Engineer: How does a nanobody grip a site where greasy helix side chains lie beside a strand's polar backbone, with charges scattered around both?

Analyst: It has to cover the leucines while giving partners to the polar groups it buries. The target here is 2-amino-4-hydroxy-6-hydroxymethyldihydropteridine diphosphokinase from Thermicanus. Every structure and binding effect we discuss is a computed estimate, not a measurement.

Engineer: The target sequence is: MDEAGEKVYISFGSNQGDRLGCLGKGLLLLNLHREISISRISSVYETDPVGYLEQPLFYNMVAEARTTLSPQALLSFLLEVERKLGRVRIMKNGPRTLDLDLLLYGDRLIREENLFVPHPRLHERAFVIVPLWELEPTLLLPHLGKSVDEIKNEIGEAGVRRVPLL

The starting nanobody is: QVQLVETGGGLVQPGGSLRLSCAASGFTFRILDIGWARQVPGKGLEWVSYISSSGSTDYQDSVKGRFTISRDNAKSTVYLQMNSLKPEDTAVYYCATLSINSETRGVQTSWGQGTQVTVSS

In silico complex, binder last:
């Protein structure tokens, strides 16, 4: 049994400023934490915005990491990274410098007032499912008992395009 | 694999300046994002500054306006100009980057050996 911590998956998104630079900075900041080690990342995908359509297209990716932080401590750190990168929410679903979401924490189901893992809409969003599928298509989603591959086949890839050479 | 080497540390009085260099080899420098972190005595590692491959920069709040990060692609080097240094800036400074294997999607973090900066009267 691996004592180095739990395997987690974190979604990255950016549609403001240097989108690729924001994703890269987020990755480096996460990996600077003593208790977080990023092991793999998906390709970067260009994705259509949801809700407010008068905003730039997103770059999205998913990172696989290991952590000894509790789920609550990890969430707090992700929020701190977002704040440090100048996250501004003027409009619901509006432009974002960097958006970090905790998707999965091992095989746990966590439902607390401010922490839902797996993310409640994980299985509905191609911009999360497609990058996750690239990394681990056989991964079982604990809240659904379905593999990522099964979910991807159900929802498709509409509005999600792989960015080459990244 | 990427290799990083920091230079430019030393002893300086408060209010002084130092310029750190981070020389990269073993990978295509133009696509690397480079960050600086520091290990303050008795504390953990903290982020200082960042420069993307496209030249975008950012800084921790405590160093904004005093530190400037830049890159010289011809020399495969990133610089951290540190002005108005304070005793709390005393630390071992490291540069770091991430490299990605495009086939496996694996991530490897590369760190330099570190360079000591001491701000003391």
């Amino acid at each position: 049994m691996d004592e180095a911590g739990e395997k987690v998956y974190i979604s990255f998104g950016s549609n403001q400023g240097d989108r690729l630079g924001c994703l890269g900075k987020g990755l480096l900041l996460l990996n600077l934490h003593r208790e977080i080690s990023i092991s793999r990342i998906s390709s970067v995908y260009e994705t259509d915005p949801v809700g407010y359509l008068e905003q730039p297209l997103f770059y999205n990716m998913v990172a696989e990491a290991r952590t000894t932080l509790s789920p609550q401590a990890l969430l707090s750190f992700l929020l701190e990274v977002e704040r440090k990168l100048g996250r501004v929410r003027i409009m619901k679903n509006g432009p974002r410098t960097l958006d970090l979401d905790l998707l999965l924490y091992g095989d746990r189901l966590i439902r607390e007032e401010n922490l839902f893992v797996p993310h409640p809409r994980l299985h509905e969003r191609a911009f999360v499912i497609v990058p996750l599928w690239e990394l681990e298509p056989t991964l079982l989603l604990p809240h659904l008992g379905k593999s990522v591959d099964e979910i991807k086949n159900e929802i498709g890839e509409a509005g999600v395009r792989r960015v080459p050479l990244l | 694999q990427v290799q990083l080497v920091e230079t430019g540390g030393g002893l300086v009085q408060p209010g002084g300046s130092l310029r750190l260099s981070c020389a990269a080899s073993g990978f295509t420098f133009r696509i690397l994002d480079i960050g600086w972190a520091r290990q303050v005595p008795g504390k953990g590692l903290e982020w200082v500054s960042y420069i993307s491959s496209s030249g975008s920069t950012d800084y921790q709040d405590s160093v904004k306006g005093r530190f400037t990060i830049s890159r010289d692609n011809a020399k495969s080097t990133v610089y951290l100009q540190m002005n108005s240094l304070k005793p709390e800036d005393t630390a071992v400074y490291y540069c770091a980057t991430l490299s990605i294997n495009s086939e496996t999607r694996g991530v490897q973090t590369s760190w330099g050996q570190g360079t000591q900066v001491t701000v003391s009267s």

Numbering is sequential along each chain, and the reference is the best design so far. What happens with S to Q at position 56, D to E at 58 and V to I at 107?

Analyst: Predicted binding is far weaker. In the reference, CDR2's S56 touches target D18, D58 forms a salt bridge with target K25, and CDR3's V107 lies along target I38 through I41. The mutant cannot be placed reliably. Each substitution adds bulk, so crowding is plausible, but none can be singled out.

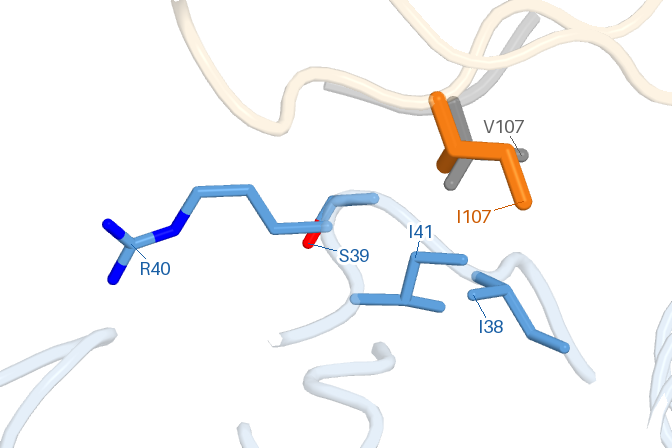
V to I at position 107 beside target I38 through I41, with the old side chain gray, the new one orange and target residues blue. Only one of the repeated predictions is pictured each time, with dashes for its possible hydrogen bonds; some don't hold up in repeat predictions, and the text doesn't count them.

Engineer: And Q to T at position 108?

Analyst: Predicted binding hardly moves. Neither side chain keeps contact with the target from this CDR3 position. A salt bridge appears between binder D61 and target R87, without evident benefit.

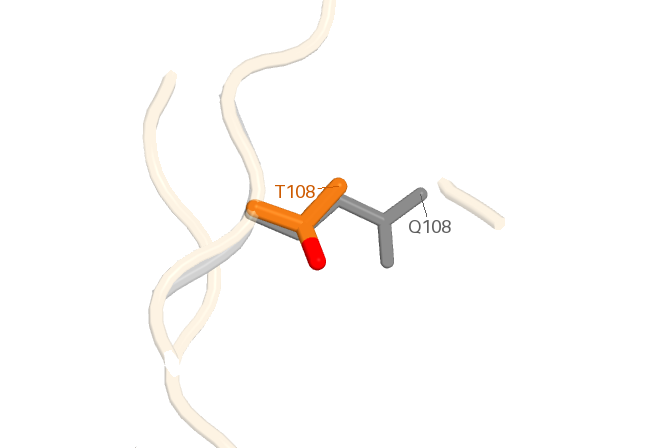
Q to T at position 108, with no target residue near enough to draw.

Engineer: What about S to P at position 102?

Analyst: It makes little difference to predicted binding. Both residues stay off the target, and CDR3 apparently tolerates proline's restricted backbone here.

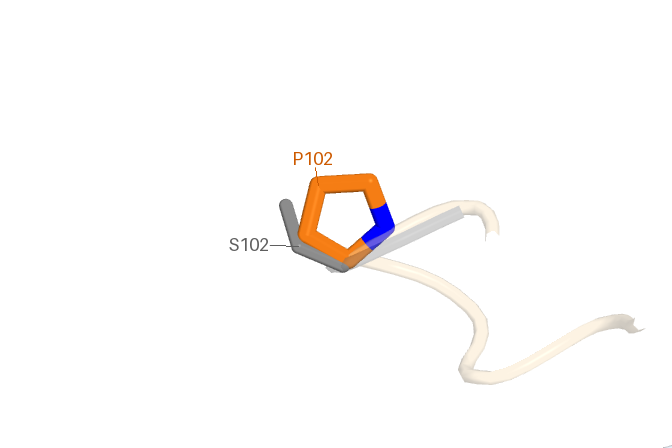
S to P at position 102, with no target residue in range.

Engineer: V to S at position 107?

Analyst: Binding is predicted to be much weaker. Valine rests against target I38, S39, R40 and I41 while its backbone hydrogen-bonds to S39's. With serine, no dependable bound arrangement emerges. A small polar side chain probably cannot supply the packing that holds this stretch against the strand.

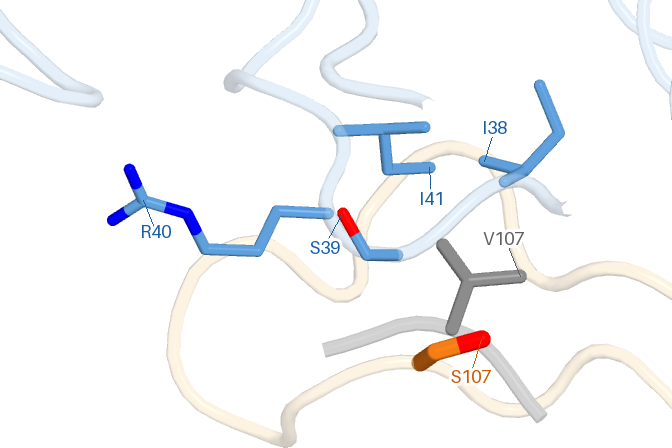
V to S at position 107, alongside target I38 through I41.

Engineer: How does D to G at position 33 fare?

Analyst: Predicted binding is far stronger, and this becomes the reference. The CDR1 aspartate only grazes target G24, and glycine makes no lasting contact. However, binder Y50 now packs against target G21, and binder S56 hydrogen-bonds to target D18. Removing a poorly partnered charge may let CDR2 settle against the helix.

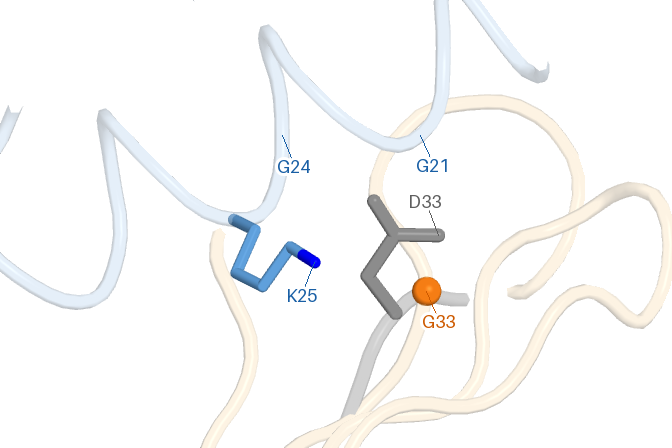
D to G at position 33, near target G21, G24 and K25.

Engineer: Then G to E at position 106?

Analyst: The mutant has stronger predicted binding, so it replaces the reference. Glycine merely brushes target S39 and R40, whereas glutamate lies against R40. Binder L98 also picks up packing on target N31. The opposite charges of glutamate and arginine may help, although no salt bridge is modelled.

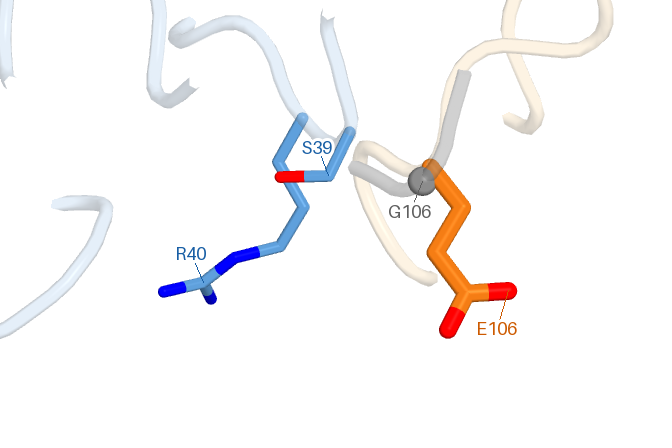
G to E at position 106, beside target S39 and R40.

Engineer: What does R to Q at position 105 do?

Analyst: It leaves predicted binding much weaker. This CDR3 arginine hydrogen-bonds to the backbone of target I41, S42 and L166, forms a salt bridge with E134 and packs on L135. Glutamine keeps the main-chain pairing with I41 and both touches and hydrogen-bonds to E134, but loses the rest. Arginine's reach, charge and multiple donors seem hard to replace.

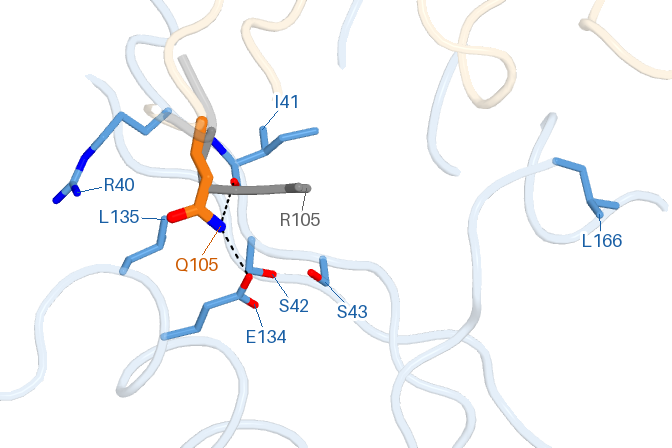
R to Q at position 105, among target I41, S42, E134, L135 and L166.

Engineer: And S to T at position 99?

Analyst: Predicted binding stays about level. Neither CDR3 residue engages the target steadily. Binder L45 gains contact with target L32, while binder Y50 loses its hydrogen bond to target K25's backbone.

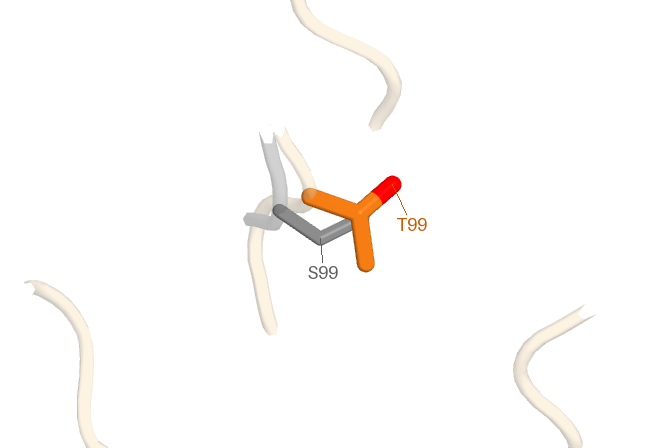
S to T at position 99, with no target residue close enough to show.

Engineer: Suppose we combine D to R at position 58, I to V at 100 and R to K at 105?

Analyst: Much weaker binding is predicted. R58 puts a positive charge beside target K25, replacing a salt bridge. V100 still packs on target I41. K105 keeps the salt bridge to target E134 and bonds to S43, but lacks arginine's side-chain bonds to the target backbone and approaches the positive R162. Binder Y50 also loses its bond to target G21. Repulsion is a likely contributor, though the effects are inseparable.

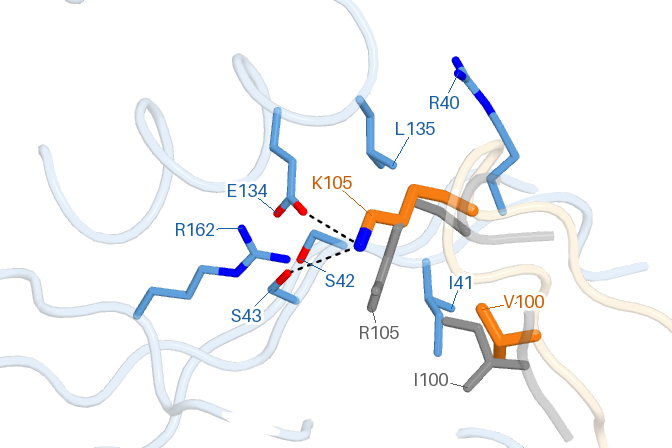
R to K at position 105 and I to V at 100, near target I41, S43, E134 and R162.

Engineer: What about Y to E at position 50, S to L at 54 and I to V at 100?

Analyst: Together they give far weaker predicted binding. Y50 covers part of the target helix and hydrogen-bonds to the backbone of G21 and K25. Glutamate retains only packing on K25 and L28. L54 trades serine's hydrogen bond with target D18 for contact with D18 and L20, while V100 stays on target I41. Binder R30 reaches target L165, but that presumably cannot offset the CDR2 losses.

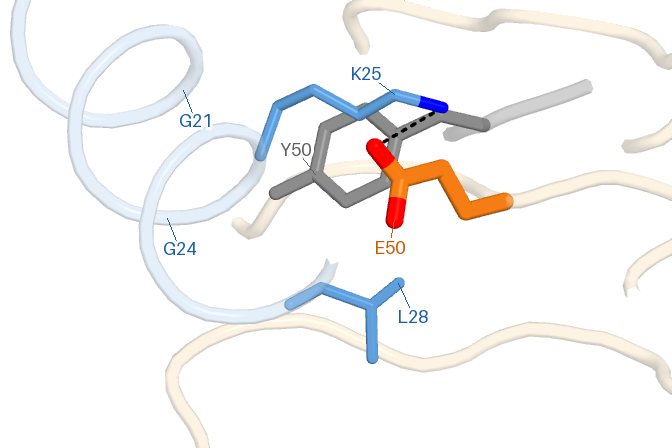
Y to E at position 50, facing target G21, G24, K25 and L28.

Engineer: R to L at position 105?

Analyst: Predicted binding is weaker. Leucine keeps the main-chain pairing with target I41 and packs on E134 and L135, but cannot form arginine's salt bridge or side-chain hydrogen bonds. Binder L98 also leaves target N31. The contacts don't explain why leucine costs less than glutamine.

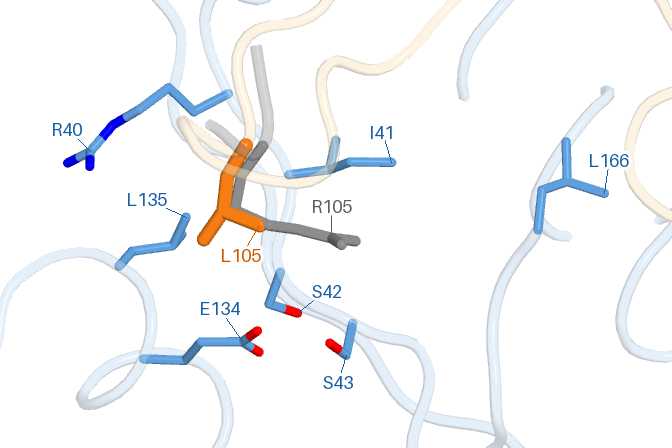
R to L at position 105, near target I41, S42, E134 and L135.

Engineer: How about S to G at position 54, I to L at 100 and V to I at 107?

Analyst: This combination is expected to bind more weakly. G54 gives up the hydrogen bond to target D18, while L100 stays on target I41. I107 keeps its backbone bond to target S39 but packs only on I38 and I41, and binder L98 loses target N31. Either the missing hydroxyl or a poorer strand fit could be responsible.

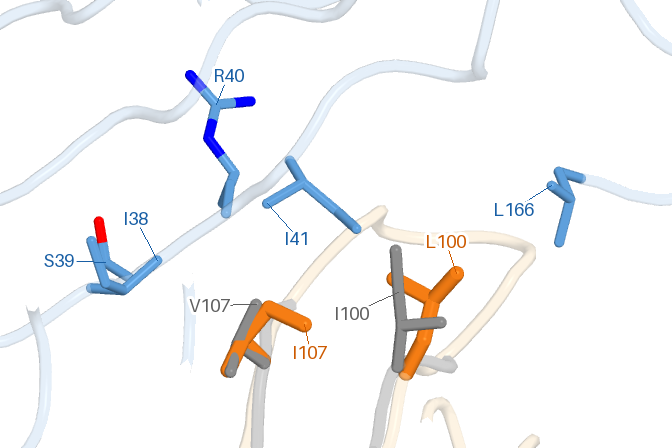
V to I at position 107 and I to L at 100, beside target I38 through I41 and L166.

Engineer: G to A at position 33, I to L at 100 and E to P at 106?

Analyst: Predicted binding is far weaker. In the reference, I100 packs on target I41 and E106 on target R40, while G33 has no steady partner. The mutant's position is too uncertain to read contacts. Alanine might crowd the helix, or proline might distort CDR3, but neither is tested alone.

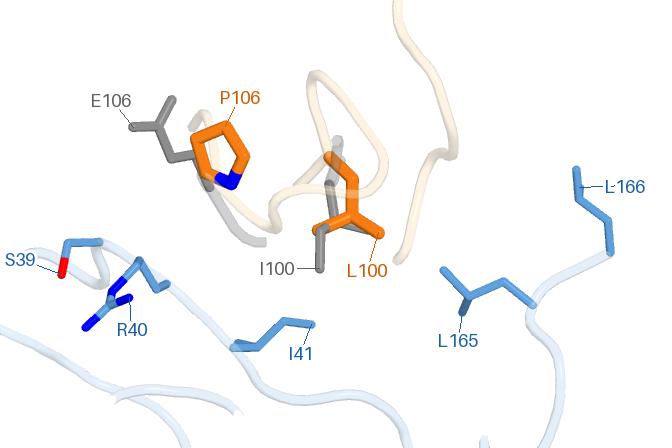
I to L at position 100 and E to P at 106, near target R40, I41 and L166.

Engineer: And S to A at position 56?

Analyst: That makes predicted binding much weaker. Alanine still touches target D18 but cannot hydrogen-bond to it, and binder Y50 loses its bonds to the backbone of target G21 and K25. Serine's hydroxyl seems to position the surrounding CDR2.

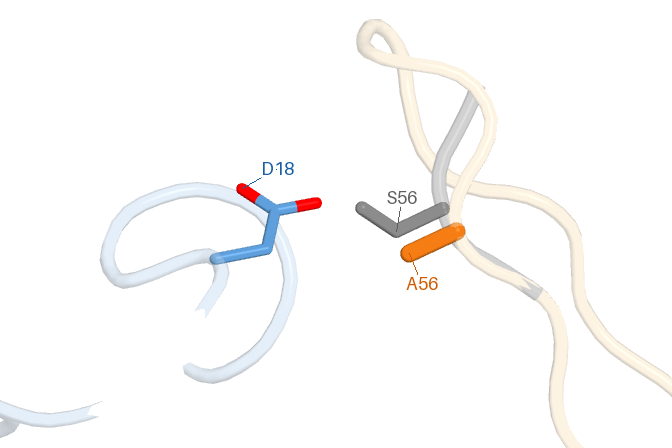
S to A at position 56, next to target D18.

Engineer: What about I to D at position 31, A to M at 96 and S to T at 99?

Analyst: Stronger binding is predicted, making this the reference. Positions 31 and 99 stay off the target before and after. At CDR3's base, A96 scarcely reaches target L28, whereas M96 packs on both L28 and L32, though binder Y50 loses its bond to target K25. Methionine filling a hydrophobic gap is the likeliest explanation, especially as T99 alone is neutral, but D31 may contribute.

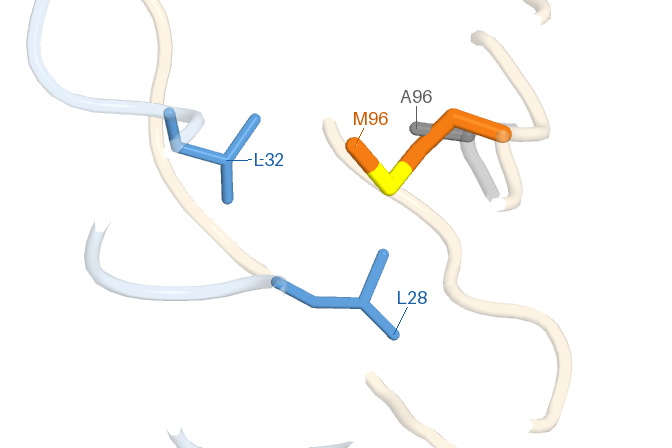
A to M at position 96, against target L28 and L32.

Engineer: I to L at position 100?

Analyst: Predicted binding is essentially unchanged, so the reference stays. Both isomers pack on target I41 and L166, suggesting some latitude in shape. Binder R105 loses its bond to target L166, and binder V107 its packing on target S39, at little apparent cost.

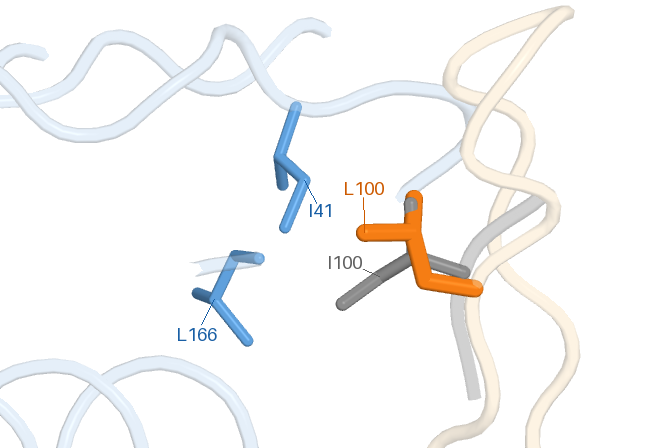
I to L at position 100, beside target I41 and L166.

Engineer: Which design is best overall?

Analyst: The one carrying D31, G33, M96, T99 and E106. It has a confidently modelled interface and far stronger predicted binding than the start. Its sequence is: QVQLVETGGGLVQPGGSLRLSCAASGFTFRDLGIGWARQVPGKGLEWVSYISSSGSTDYQDSVKGRFTISRDNAKSTVYLQMNSLKPEDTAVYYCMTLTINSETREVQTSWGQGTQVTVSS

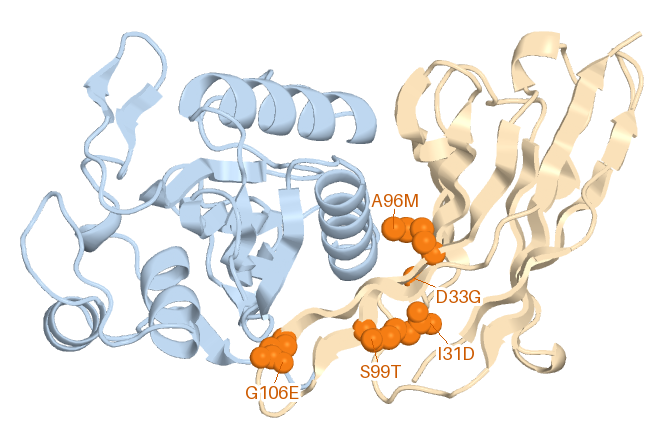
The final complex, with the target pale blue, the binder pale orange and side chains that differ from the start as orange spheres.

Engineer: So what does this target want from a binder?

Analyst: The predictions favor hydrophobic cover for its helix leucines, supplied by binder L45, W47, M96, L98 and W111, with Y50 adding a ring and a hydroxyl. Small hydroxyl side chains at binder 52, 54 and especially 56 suit target D18, and aspartate at 58 complements target K25. Along the strand, they favor valine at binder 107, glutamate at 106, isoleucine or leucine at 100, and arginine at 105 to link the target backbone with E134. Glycine is preferred to aspartate at 33. Avoid serine at 107, replacing R105 or removing S56's hydroxyl, and be wary of a positive charge facing target K25.